Side-chain substitutions in a nanobody against a DUF4240 protein

The target was a DUF4240 domain-containing protein from Pseudomonadota.

Target sequence: MAWTVFEYLYRDADNHKAFGKVALEGVGADADWSAALKKLDEELYFVAEQVGLPPLYDRLYRWSENAPTDSDHYWHEFIAISVLDESILPTDISPVGTTEAFLDRLMGVGSWNIRPS

Starting nanobody, numbered sequentially along the chain: QVQLQESGGGLVQAGGSLRLSCAASGRKIGVFYMGWYRQAPGKEREFVATITLSGSTNYADSVKGRFTISRDNAKNTVYLQMNSLKPEDTAVYYCAASTRYVAGGSYLDEDDVTYWGQGTQVTVSS

Nothing was measured in the laboratory; all structures and effects on binding are computed predictions.

Round 1 made the substitution R100W in the nanobody's CDR3 loop. Its predicted affinity came out far behind that of the reference, meaning the best design so far, here the starting one. Arg100 had formed a salt bridge with target Glu7 and a hydrogen bond to target Ser82, whereas the variant could not be placed reliably on the target. Tryptophan has no charge to pair with glutamate, which may account for part of the loss.

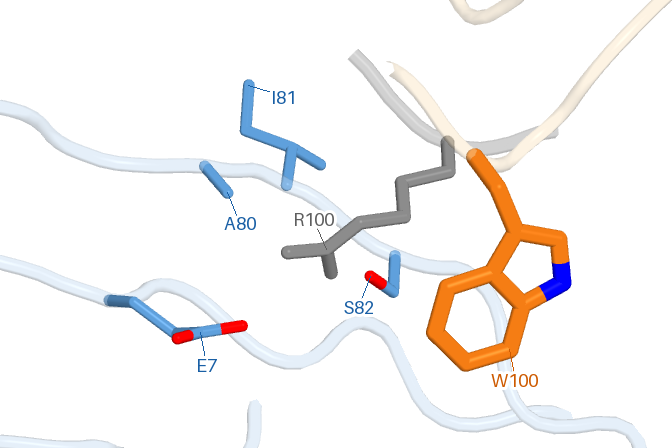
R100W overlaid on the earlier design's pose, with the old side chain in gray, the new one in orange, and target Glu7, Ala80, Ile81 and Ser82 in blue. Here and below, any dashes link polar atoms that lie close in one sampled model; the text counts only contacts that most of the models share.

Round 2 tested Y101R at the next position. When the variant was set against the reference, its modelled binding was inferior. Tyr101 had rested against target Leu37 and Phe78 while its backbone hydrogen-bonded to that of target Ile81. No dependable binding geometry emerged with arginine, whose charged tip is probably a poor partner for those nonpolar side chains.

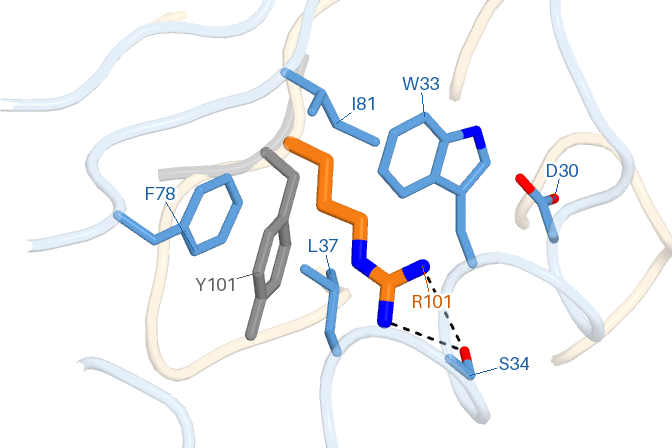
Y101R among target Trp33, Leu37, Phe78 and Ile81.

Round 3 assessed R100Y, and the predicted effect was strongly detrimental. The arrangement of the complex became uncertain. Tyrosine can donate a hydrogen bond, as arginine had to target Ser82, but its neutral ring cannot replace the salt bridge to target Glu7.

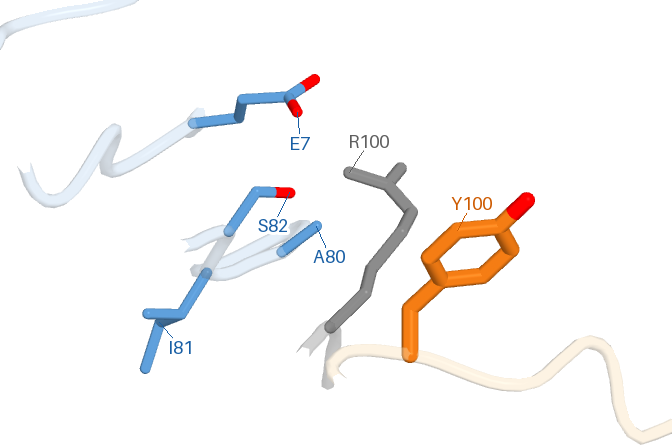
R100Y overlaid on the earlier design's pose, near target Glu7 and Ser82.

In round 4, the Y101V variant was predicted to bind worse than the reference. Its position on the target was unresolved. Valine is nonpolar but short, so the result suggested that hydrophobicity alone was insufficient without the reach and flat face that tyrosine had offered target Leu37 and Phe78.

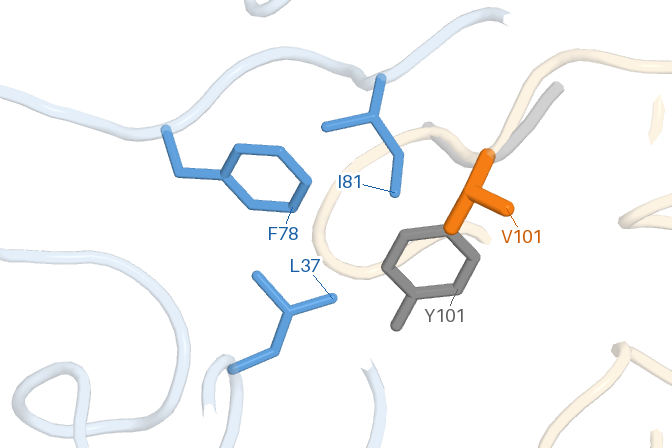
Y101V beside target Leu37, Phe78 and Ile81.

Round 5 introduced K28S in CDR1, and the computed affinity rose above that of the reference. Lys28 had lain against target Gly28 and formed a salt bridge with target Glu100, while serine only grazed target Val27. These contacts do not explain the gain, although an exposed salt bridge can be worth little once a flexible lysine has been immobilized and stripped of water. The K28S variant became the reference.

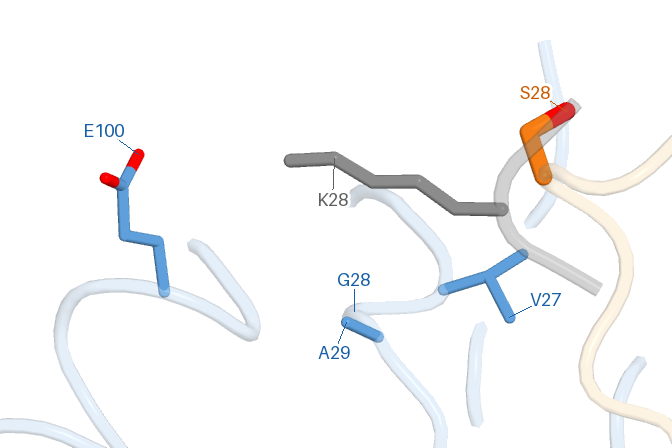
K28S with target Val27, Gly28, Ala29 and Glu100.

Round 6 tried R100K, whose predicted affinity came out far behind the new reference. Lysine kept the positive charge, yet no convincing complex resulted. Bonding to both Glu7 and Ser82 of the target may require arginine's longer reach and its broad guanidinium group, which donates hydrogen bonds in several directions.

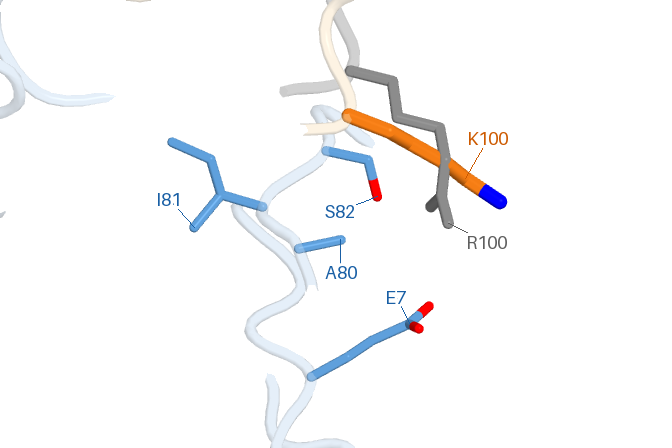
R100K near target Glu7 and Ser82.

In round 7, the Y101K variant was compared with the reference, and its modelled binding was greatly inferior. It had no well-defined place on the target. Like arginine at this position, lysine exchanged an aromatic ring for a flexible, charged chain, presumably sacrificing the packing against target Leu37 and Phe78.

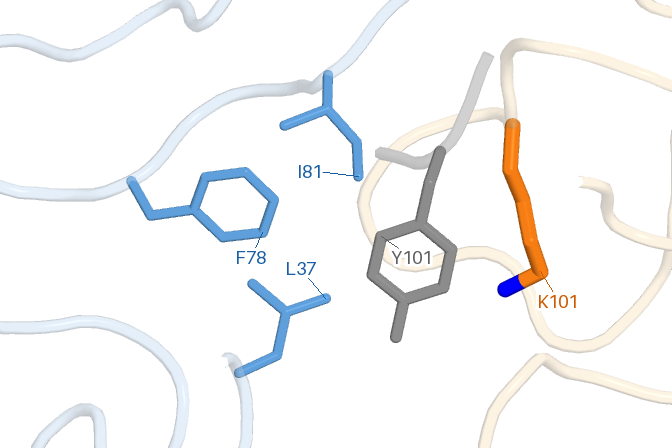
Y101K overlaid on the earlier design's pose, beside target Leu37, Phe78 and Ile81.

Round 8 evaluated L53M in CDR2, and the change was predicted to be beneficial. Leu53 had touched Trp33 and Ser34 in a helical part of the target. Methionine kept both contacts and also reached target Asp30. Its longer, unbranched chain may follow the helix surface more easily while remaining nonpolar. L53M joined K28S in the reference.

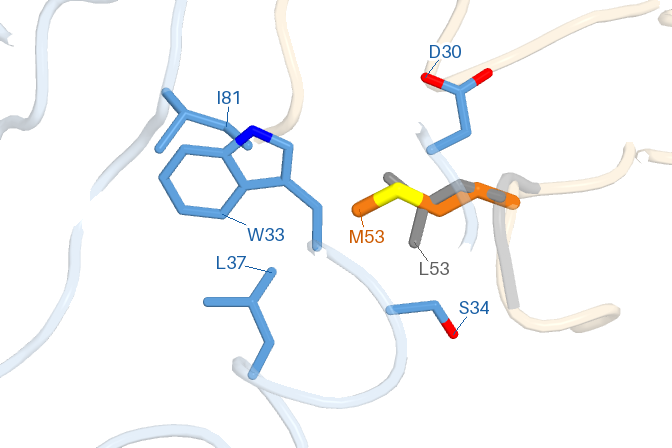
L53M with target Asp30, Trp33 and Ser34.

In round 9, the S28G variant was predicted to bind about as well as the reference. Ser28 had made only glancing contact with target Ala2, Val27 and Asp85, and glycine brushed Val27 alone. The serine hydroxyl therefore seemed to contribute little, and the earlier gain here may have come from removing lysine. Serine was retained.

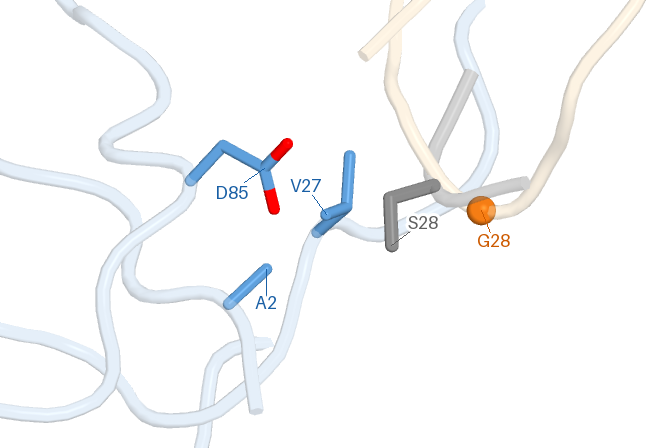
S28G near target Ala2, Val27 and Asp85.

Round 10 introduced M53R, and the expected affinity sank below that of the reference. Arginine still touched target Asp30 but gave up methionine's contacts with target Trp33 and Ser34. Elsewhere, nanobody Ile29 gained contact with target Val27, but nanobody Phe32 and Thr99 lost their packing against target Trp33 and Val83, respectively. The salt bridge from framework Arg71 to target Asp30 also disappeared. Another arginine near that aspartate may have disturbed the existing charge pair while covering the tryptophan poorly.

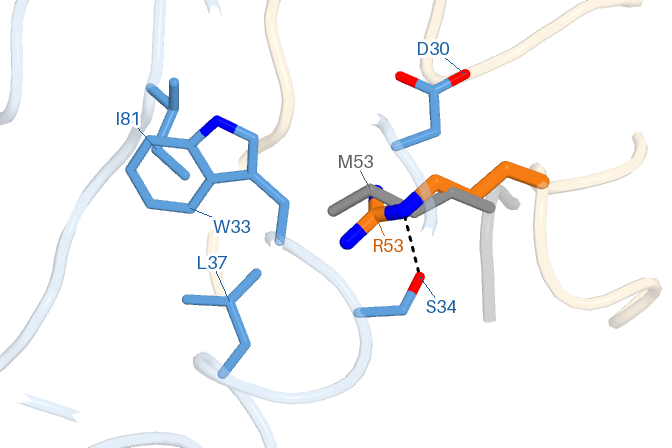
M53R with target Asp30, Trp33 and Ser34.

Round 11 made F32H in CDR1, and its computed affinity came out behind the reference. Phe32 had nestled among target Asp30, Trp33, Ile81 and Val83, spanning helix and strand. Histidine hydrogen-bonded to Asp30 but packed only against Ile81, and nanobody Thr99 lost its backbone hydrogen bond to target Val83. The new polar bond apparently did not repay what the smaller, more polar ring gave up.

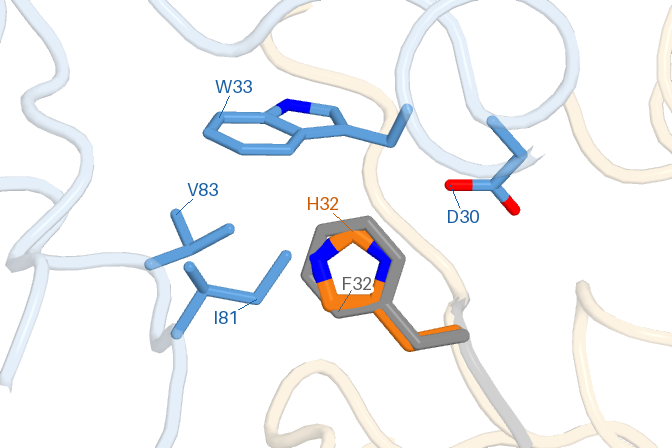
F32H among target Asp30, Trp33, Ile81 and Val83.

Round 12 set F32I against the reference, and its predicted binding was far inferior. Of phenylalanine's partners on the target, isoleucine retained only Ile81. Nanobody Met53 also exchanged its contact with target Ser34 for one with target Leu37. Although hydrophobic, the branched side chain seemed unable to bridge helix and strand as the flat ring had.

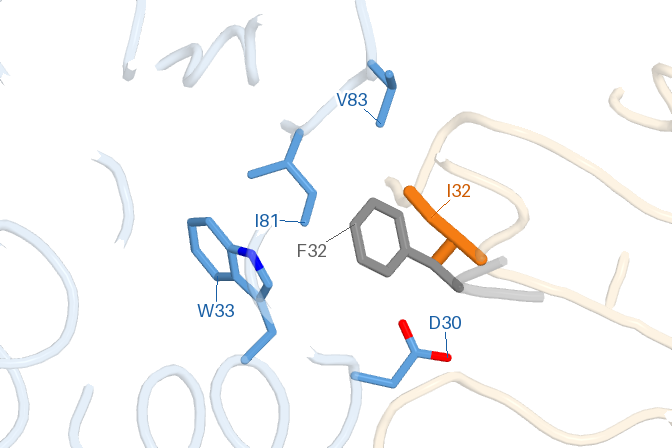
F32I among target Asp30, Trp33, Ile81 and Val83.

Round 13 examined R100S, and the computed effect was severely detrimental. Arg100 had paired with target Glu7 and both hydrogen-bonded to and leaned against target Ser82; with serine, no trustworthy complex was obtained. Since a small residue fared badly too, crowding alone was unlikely to explain the results with tryptophan and tyrosine. The loss of arginine's particular bonds fitted every replacement.

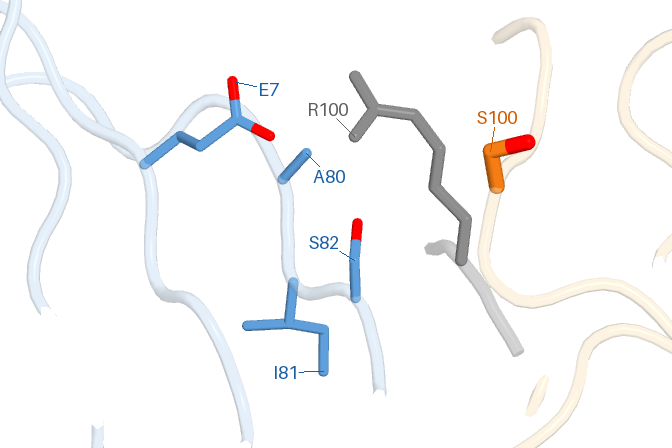
R100S near target Glu7 and Ser82.

In round 14, the G104R variant, altered in CDR3, was predicted to bind better than the reference. Gly104 had made no lasting contact with the target. Arginine formed a salt bridge with Glu42 in a target loop, hydrogen-bonded to that residue's backbone and lay against target Leu44, apparently putting both its charged tip and its nonpolar stem to use. In CDR1, Ile29 gained contact with target Val27 and Gly30 a backbone hydrogen bond to target Asp30, although nanobody Thr99 stopped packing against target Val83. G104R was carried forward with K28S and L53M.

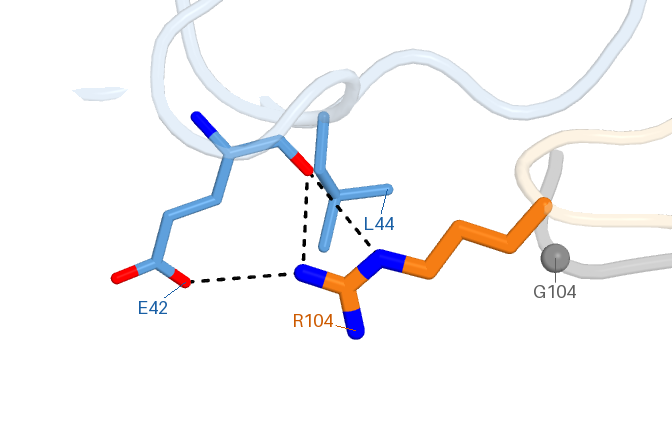
G104R beside target Glu42 and Leu44.

Round 15 made T99S, and the modelled affinity fell far below that of the reference. Thr99 had shared a backbone hydrogen bond with target Val83, and the serine variant could not be positioned with confidence. Serine has the same backbone groups, so that contact does not explain the loss. Threonine's branched side chain favors an extended backbone and may have helped hold CDR3 in shape.

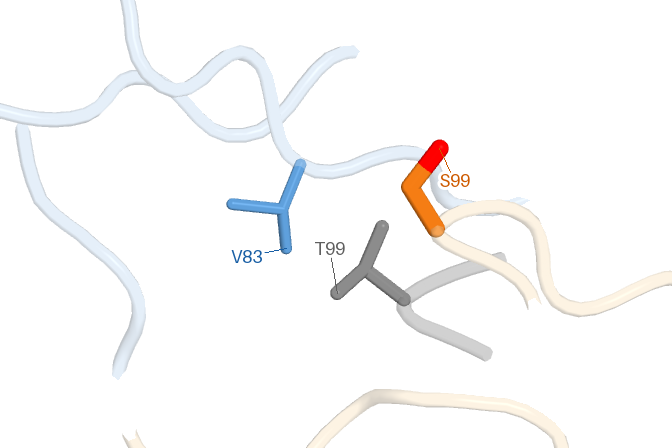
T99S beside target Val83.

Round 16 tested A103W, whose expected affinity came out far behind the reference. Ala103 had sat against target Phe78 and Ile79, with a backbone-to-backbone hydrogen bond to Ile79. Tryptophan left the binding mode in doubt. Such a bond brings two chains close together, and there was probably no room for an indole ring in place of a methyl group.

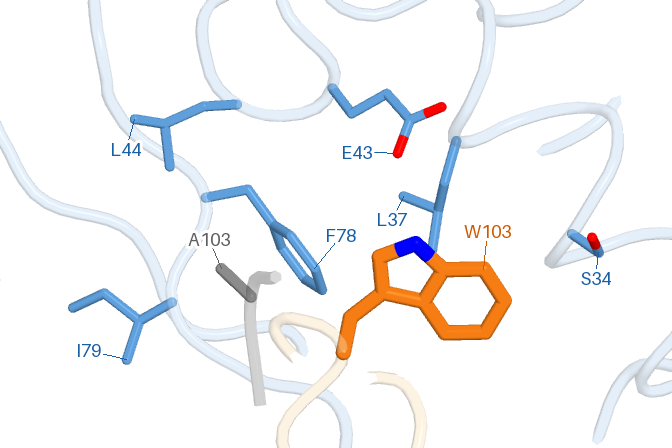
A103W with target Leu37, Leu44, Phe78 and Ile79.

In round 17, the F32Y variant was weighed against the reference, and its computed binding was much poorer. No reliable placement was found, although tyrosine adds only a hydroxyl to the ring. Among target Trp33, Ile81 and Val83, that group may have lacked either space or a hydrogen-bonding partner.

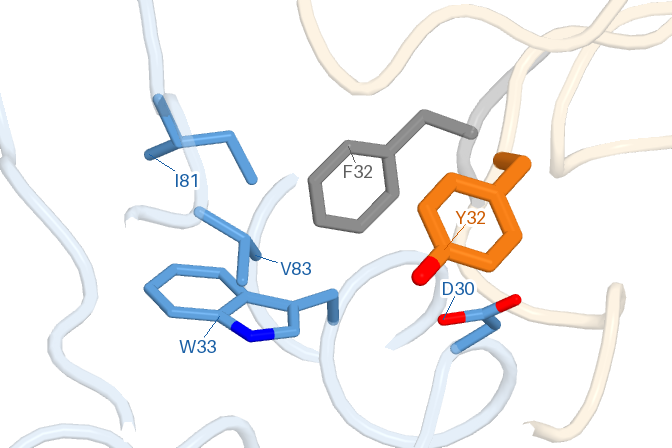
F32Y overlaid on the earlier design's pose, among target Asp30, Trp33, Ile81 and Val83.

Round 18 assessed M53Q, and the prediction was strongly unfavorable. Met53 in the reference lay against target Trp33 and Ser34, whereas the glutamine variant gave no credible bound structure. The two side chains are similar in length, which suggested that the polar amide was the difficulty, in keeping with the result for arginine here.

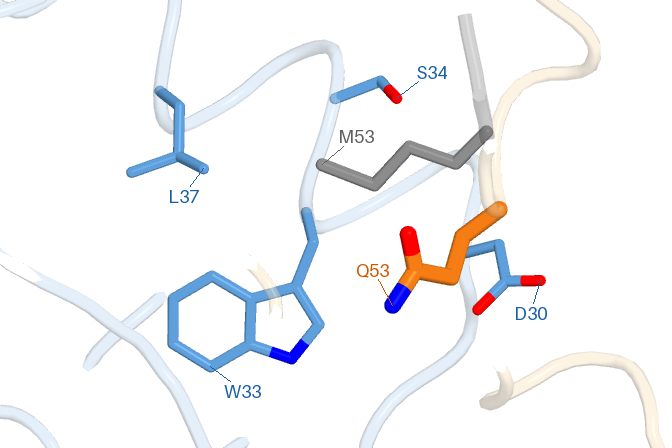
M53Q with target Asp30, Trp33, Ser34 and Leu37.

The best design overall combined K28S, L53M and G104R. It was predicted to bind far better than the starting nanobody, and its interface was modelled with moderate confidence.

Final sequence: QVQLQESGGGLVQAGGSLRLSCAASGRSIGVFYMGWYRQAPGKEREFVATITMSGSTNYADSVKGRFTISRDNAKNTVYLQMNSLKPEDTAVYYCAASTRYVARGSYLDEDDVTYWGQGTQVTVSS

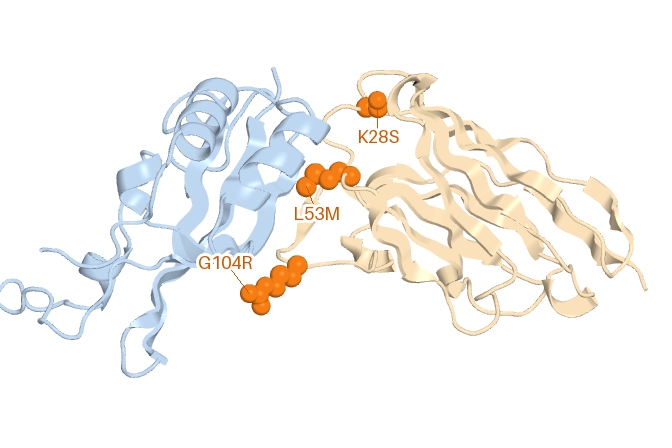
The whole final complex, with the target in pale blue, the nanobody in pale orange and the side chains that differ from the start as orange spheres.

For this target, the predictions favored a CDR3 whose backbone at Thr99, Tyr101 and Ala103 paired with the target strand at Val83, Ile81 and Ile79. Along that stretch they favored threonine at 99, arginine at 100 for target Glu7 and Ser82, an aromatic tyrosine at 101 for target Leu37 and Phe78, and a small alanine at 103. Arginine at 104 extended the interface to target Glu42 and Leu44. Against the helix around target Trp33, the preferred nanobody residues were phenylalanine at 32 and a flexible, nonpolar methionine at 53, with Gly30 and Arg71 bonding to target Asp30. At the edge, nanobody position 28 did better with a small residue than with lysine.

The same predictions argued against bulk at nanobody position 103, charged or short side chains at 101, and polar or charged ones at 53. They also disfavored every replacement tried for Phe32, Thr99 and Arg100, including the seemingly conservative F32Y, T99S and R100K.